Scientist: The target is a DUF2787 domain-containing protein from Aeromonas, possibly just one domain of it. Where does our 77-residue minibinder sit?

Colleague: Mainly through its second helix, it lies against a helical stretch of the target and the neighboring strands and loops. None of these binders has been made or assayed, so structures and outcomes alike are predictions.

Scientist: The target sequence is: MTPSKPLQALFTKIIGSYPDATALTLNFRSPDYSADTGGYRPVEIRLEKRAGSWGMAYVTEFTYLGGELVKDLDFDFNAGLASQLWCGERPLATTMDLYRLWERNFLDYHRMEVYRLKITPE

The starting binder is: DREFRRRLRDLLDILAYVIAEAIAAIEAFAASRGASGRRGREILEEIYFLLKFIEQILNSIAAVIYRYRERQRRRRQ

Each round mutates the current lead, the best binder so far. What comes of Glu45→Met with Glu55→Ile?

Colleague: The pair ranks far worse than the start, which remains the lead. Glu45 rests against target Cys87, and Glu55 forms a salt bridge with target Arg41. The variant cannot be placed reliably, so losing that bridge is only a plausible cause.

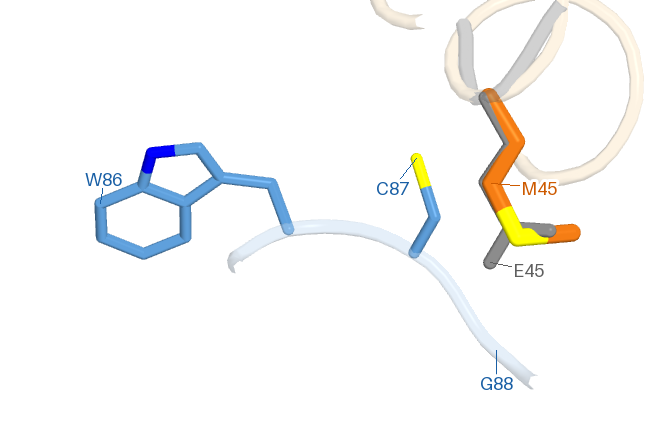
Glu45→Met is overlaid on the starting pose near target Trp86, Cys87 and Gly88, with the old side chain gray, the new orange and target residues blue. The close-ups each come from a single predicted structure, whose polar contacts are dashed; some don't hold up in repeat predictions, and the text doesn't count them.

Scientist: What about Phe49→Tyr?

Colleague: It is predicted to boost binding and becomes the current lead. Both rings touch target Gln84, Arg90, Thr95 and Leu98. A hydroxyl may suit this partly polar patch, though the unchanged contacts don't explain the gain.

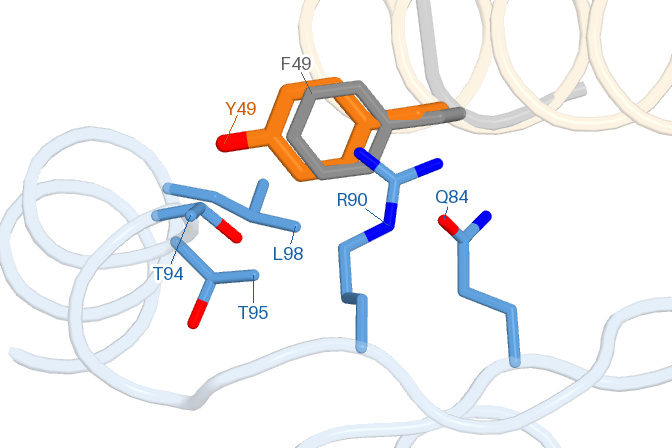
Phe49→Tyr is shown with target Gln84, Arg90, Thr95 and Leu98.

Scientist: And Arg67→Pro?

Colleague: That scores below the lead. Arg67, here close to the similarly charged target Arg111, gives way to a proline with no lasting contact. The binder shifts, and its Glu45 loses a hydrogen bond to the backbone of target Gly88. Proline probably distorts the helix.

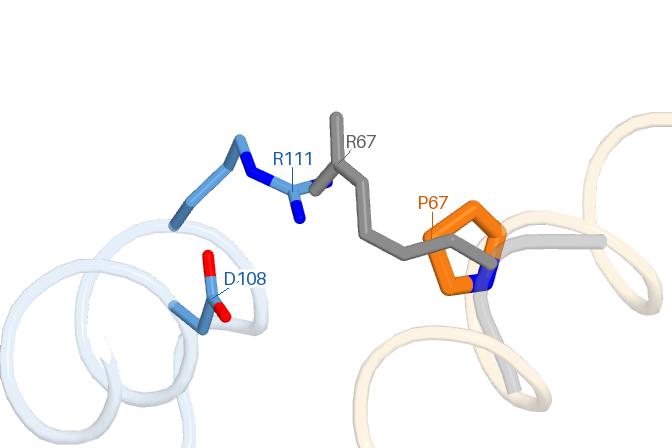
Arg67→Pro is shown with target Asp108 and Arg111.

Scientist: How do Lys52→Gln and Phe53→Trp fare together?

Colleague: They rank worse. Gln52 lacks the lysine's salt bridge to target Asp72. Trp53 keeps the phenylalanine's partners, but binder Ile57 comes off target Leu101. Either lost charge or added bulk could be responsible.

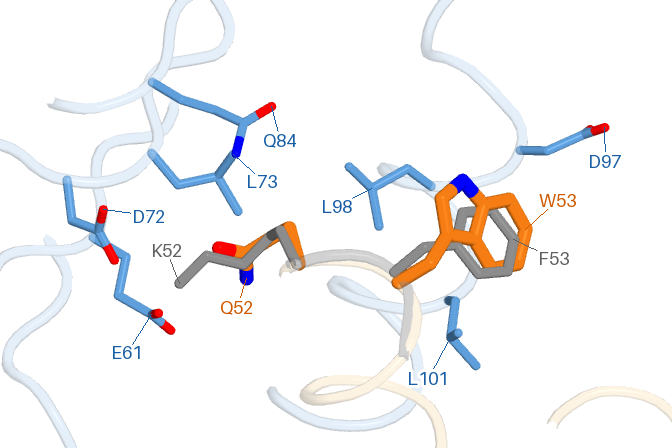
Lys52→Gln and Phe53→Trp appear with target Asp72, Leu73, Gln84, Asp97, Leu98 and Leu101.

Scientist: What does Asn59→Arg do?

Colleague: It scores about level, so the lead stands. Asn59 only grazes target Asn105 and Tyr109. Arginine lies against both and pairs with target Glu61, but also approaches the positive target Arg41, which may cancel the benefit.

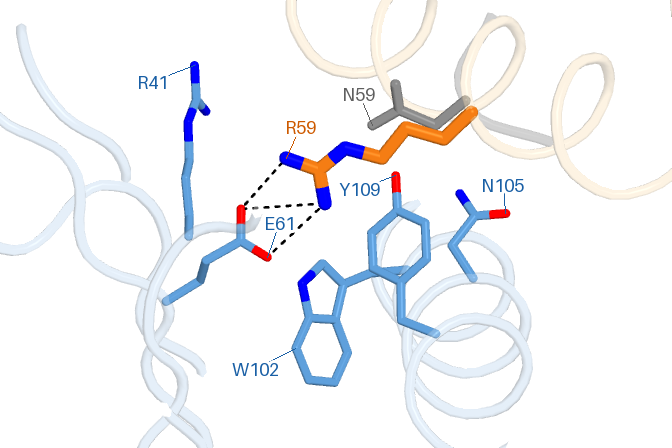
Asn59→Arg is shown with target Arg41, Glu61, Asn105 and Tyr109.

Scientist: And Arg7→Met, in the first helix?

Colleague: The ranking hardly moves, and Arg7 stays. Methionine removes a positive charge near target Arg104 but finds no stable contact, suggesting that this repulsion costs little.

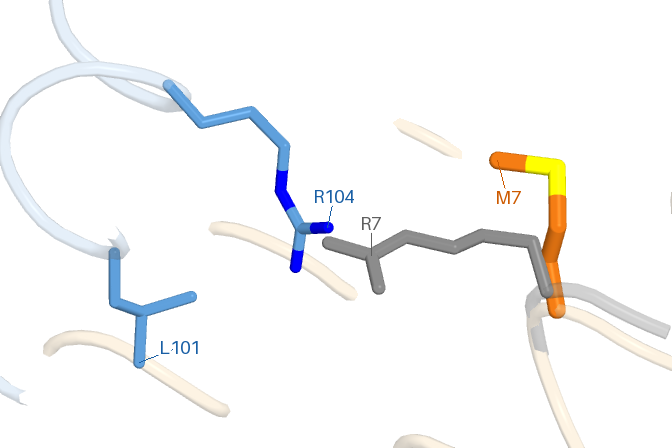
Arg7→Met appears with target Leu101 and Arg104.

Scientist: What happens with Arg67→Phe?

Colleague: It scores above the lead and is carried forward. Where arginine brings a like charge near target Arg111, the ring lies against that residue and target Asp108 and Met112. Nonpolar packing probably suits the methionine and the carbon portions of its charged neighbors.

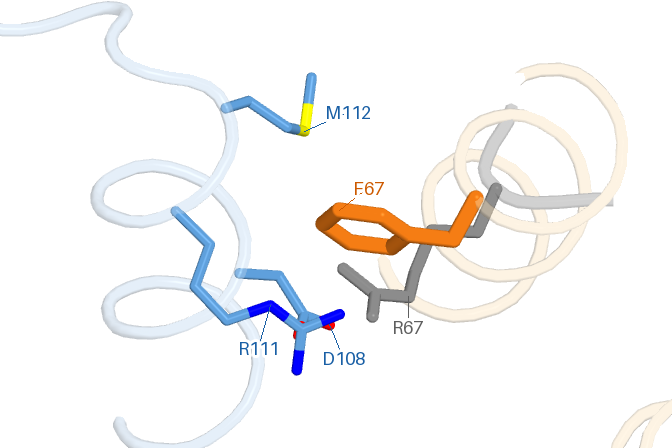
Arg67→Phe is shown with target Asp108, Arg111 and Met112.

Scientist: How does Phe67→Leu compare?

Colleague: It ranks about the same, so Phe67 remains. Leucine keeps target Asp108 and Met112 while losing Arg111, which suggests that an aromatic ring is optional here.

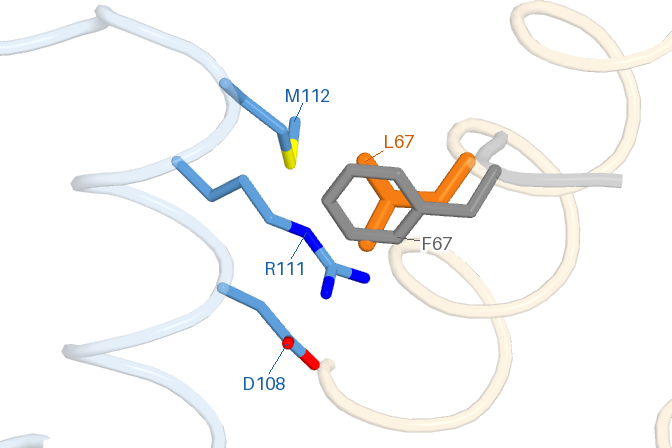
Phe67→Leu appears with target Asp108, Arg111 and Met112.

Scientist: What about Ile57→Asp?

Colleague: This mutation is predicted to diminish binding. Isoleucine sits against target Leu101, which aspartate scarcely reaches. A short, charged side chain is probably a poor partner for that hydrophobic surface.

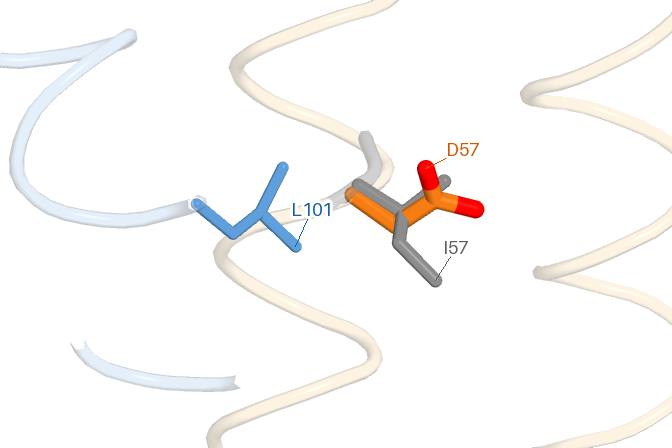
Ile57→Asp is shown with target Leu101.

Scientist: And Tyr48→Thr?

Colleague: Predicted binding is essentially unchanged, and Tyr48 stays. Both residues touch target Cys87 and make a backbone hydrogen bond with target Gln84, so the ring seems dispensable. Binder Ile57 loses contact with target Leu101 at no evident cost, hinting that the aspartate's penalty involves more than lost packing.

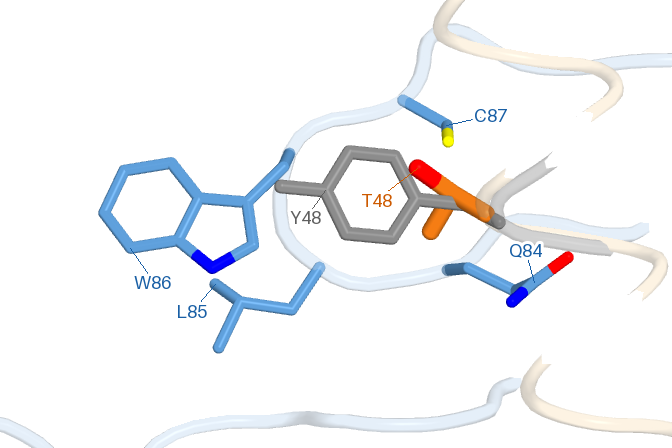
Tyr48→Thr appears with target Gln84, Trp86 and Cys87.

Scientist: What follows from Phe53→Ala with Glu55→Lys?

Colleague: That round scores far below the lead. Alanine gives up most of the ring's contact with target Asp97, Leu98 and Leu101, while Lys55 turns the salt bridge with target Arg41 into a meeting of like charges. Backbone hydrogen bonds with target Gln84 and Asn105 also disappear. Both mutations look costly, but their shares can't be separated.

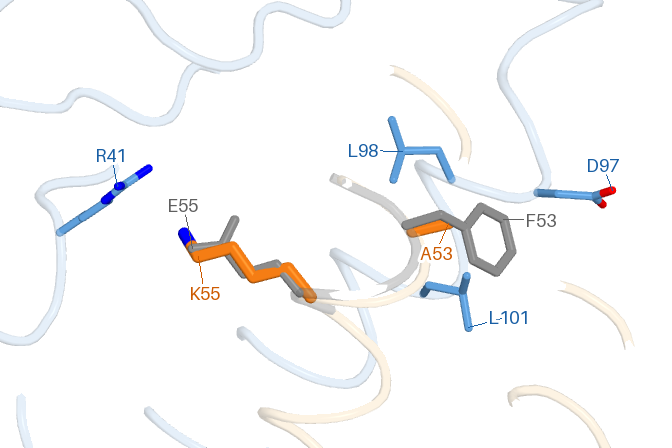
Phe53→Ala and Glu55→Lys are shown with target Arg41, Asp97, Leu98 and Leu101.

Scientist: How about Asn59→Ser?

Colleague: It ranks alongside the lead and isn't adopted. In the current lead Asn59 hydrogen-bonds to target Tyr109, and serine, also small and polar, does the same.

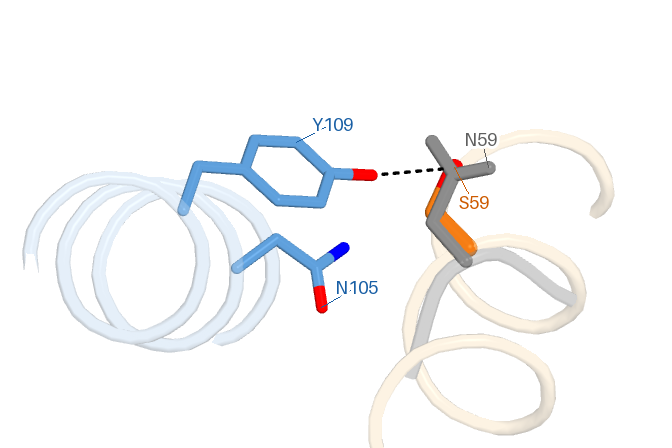
Asn59→Ser appears with target Asn105 and Tyr109.

Scientist: And Phe53→Leu combined with Asn59→Arg?

Colleague: They score about even with the lead, so neither is kept. Leu53 touches target Asp97 and Leu98 but lets go of Leu101, and binder Tyr49 gains a hydrogen bond to that aspartate. Arg59 again meets both attraction from target Glu61 and repulsion from target Arg41. Gains and losses may balance.

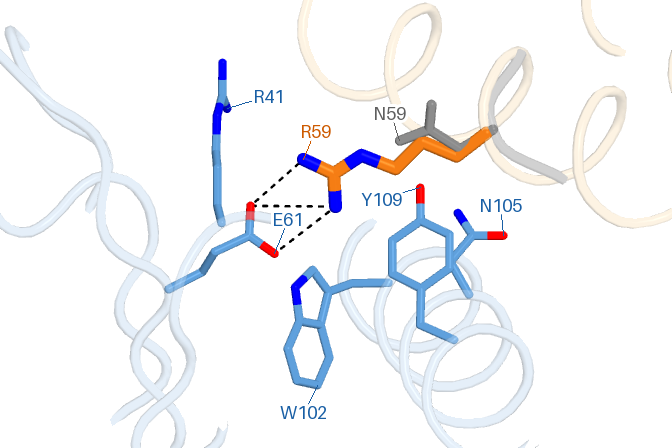
Asn59→Arg is shown with target Arg41, Glu61, Asn105 and Tyr109.

Scientist: What does Lys52→Trp do?

Colleague: It ranks worse. Tryptophan adds contact with target Phe75 and Gln84 but forfeits the salt bridge to target Asp72, and binder Tyr48 loses its backbone hydrogen bond. Together with the glutamine round, this suggests that charge matters more here than extra packing.

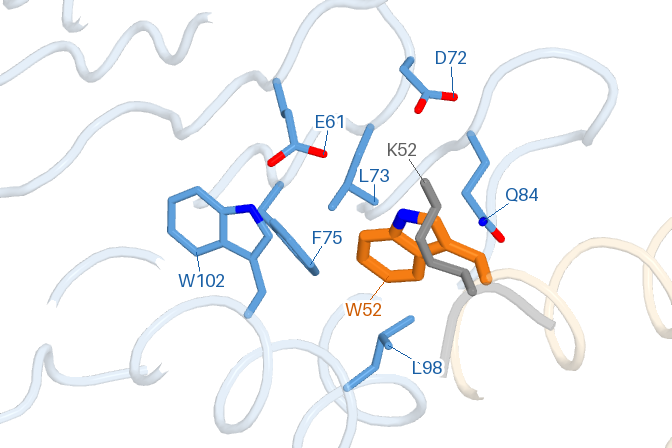
Lys52→Trp appears with target Asp72, Leu73, Phe75, Gln84 and Leu98.

Scientist: What about Ile14→Leu with Phe53→Leu?

Colleague: The pair is predicted to boost binding, and both join the lead. In the first helix, Leu14 brushes target Leu101, whereas isoleucine has no consistent contact. Leu53 again releases that target leucine, and binder Tyr49 again hydrogen-bonds to target Asp97. Leu14 may cover surface the ring vacates, but neither mutation is tried alone.

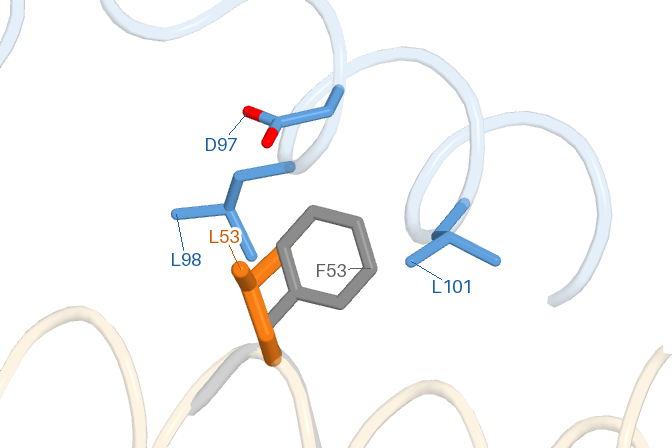
Phe53→Leu is shown with target Asp97, Leu98 and Leu101.

Scientist: And Leu53→Arg with Asn59→Tyr?

Colleague: They score below the current lead. Arg53 adds a salt bridge to target Asp97 and contact with target Leu101, while Tyr59, like the asparagine, only skims the target. These contacts don't explain the drop, though partly burying a charge among leucines might contribute.

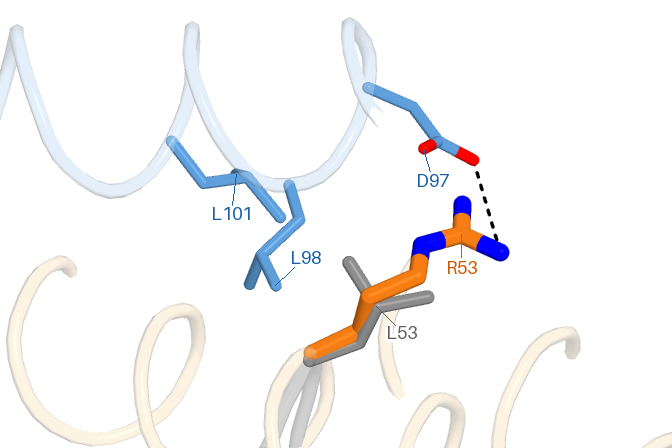
Leu53→Arg appears with target Asp97, Leu98 and Leu101.

Scientist: How do Leu8→Met and Gly40→Arg fare?

Colleague: They rank better and are both kept. Position 8 in the first helix and position 40 in the second have no persistent target contact before or after. Binder Tyr48 trades packing against target Gln84 for a backbone hydrogen bond. Replacing glycine may steady the helix, but the cause is unclear.

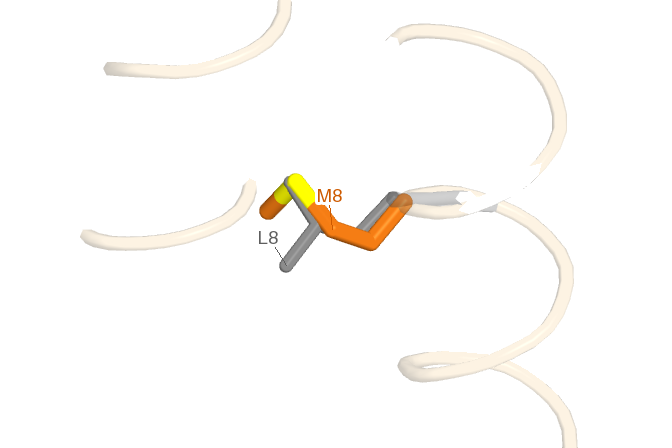
Leu8→Met is shown with no target residue near enough to draw.

Scientist: What about Ser60→Val?

Colleague: It makes little difference to the ranking, and Ser60 stays. Valine keeps the backbone hydrogen bond with target Asn105 but exchanges the side-chain one for contact with target Arg104, perhaps an even trade. Binder Leu14 also slips off target Leu101.

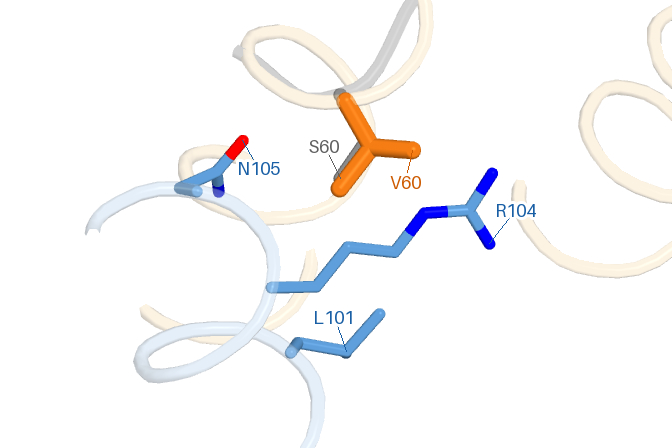
Ser60→Val appears with target Leu101, Arg104 and Asn105.

Scientist: Which design is best overall?

Colleague: The one carrying Leu8→Met, Ile14→Leu, Gly40→Arg, Phe49→Tyr, Phe53→Leu and Arg67→Phe. It ranks far better than the start, and its interface is predicted with confidence.

Its sequence is: DREFRRRMRDLLDLLAYVIAEAIAAIEAFAASRGASGRRRREILEEIYYLLKLIEQILNSIAAVIYFYRERQRRRRQ

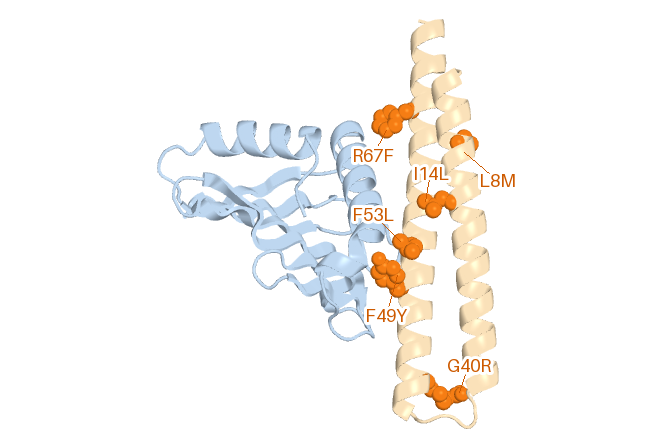
The whole final complex has the target pale blue, the binder pale orange and side chains that differ from the start as orange spheres.

Scientist: So what does this target want from a binder?

Colleague: The predictions favor a helix that combines matched charges with hydrophobic packing. Binder Lys52 and Glu55 pair with target Asp72 and Arg41, respectively. Around target Asp97, Leu98 and Leu101, the favored binder residues are tyrosine at 49, leucine or phenylalanine at 53 and a nonpolar side chain at 57. Phenylalanine or leucine at 67 suits the patch around target Met112. Binder Gln56, never varied, and Ser60 hydrogen-bond to target Asn105, while binder positions 7, 48, 59 and 60 tolerate some change.

The predictions disfavor proline at 67, aspartate at 57 and giving up the charge at 52 for bulk. Replacing Glu55, or putting alanine, tryptophan or arginine at 53, also looks unfavorable, though that evidence comes only from paired mutations.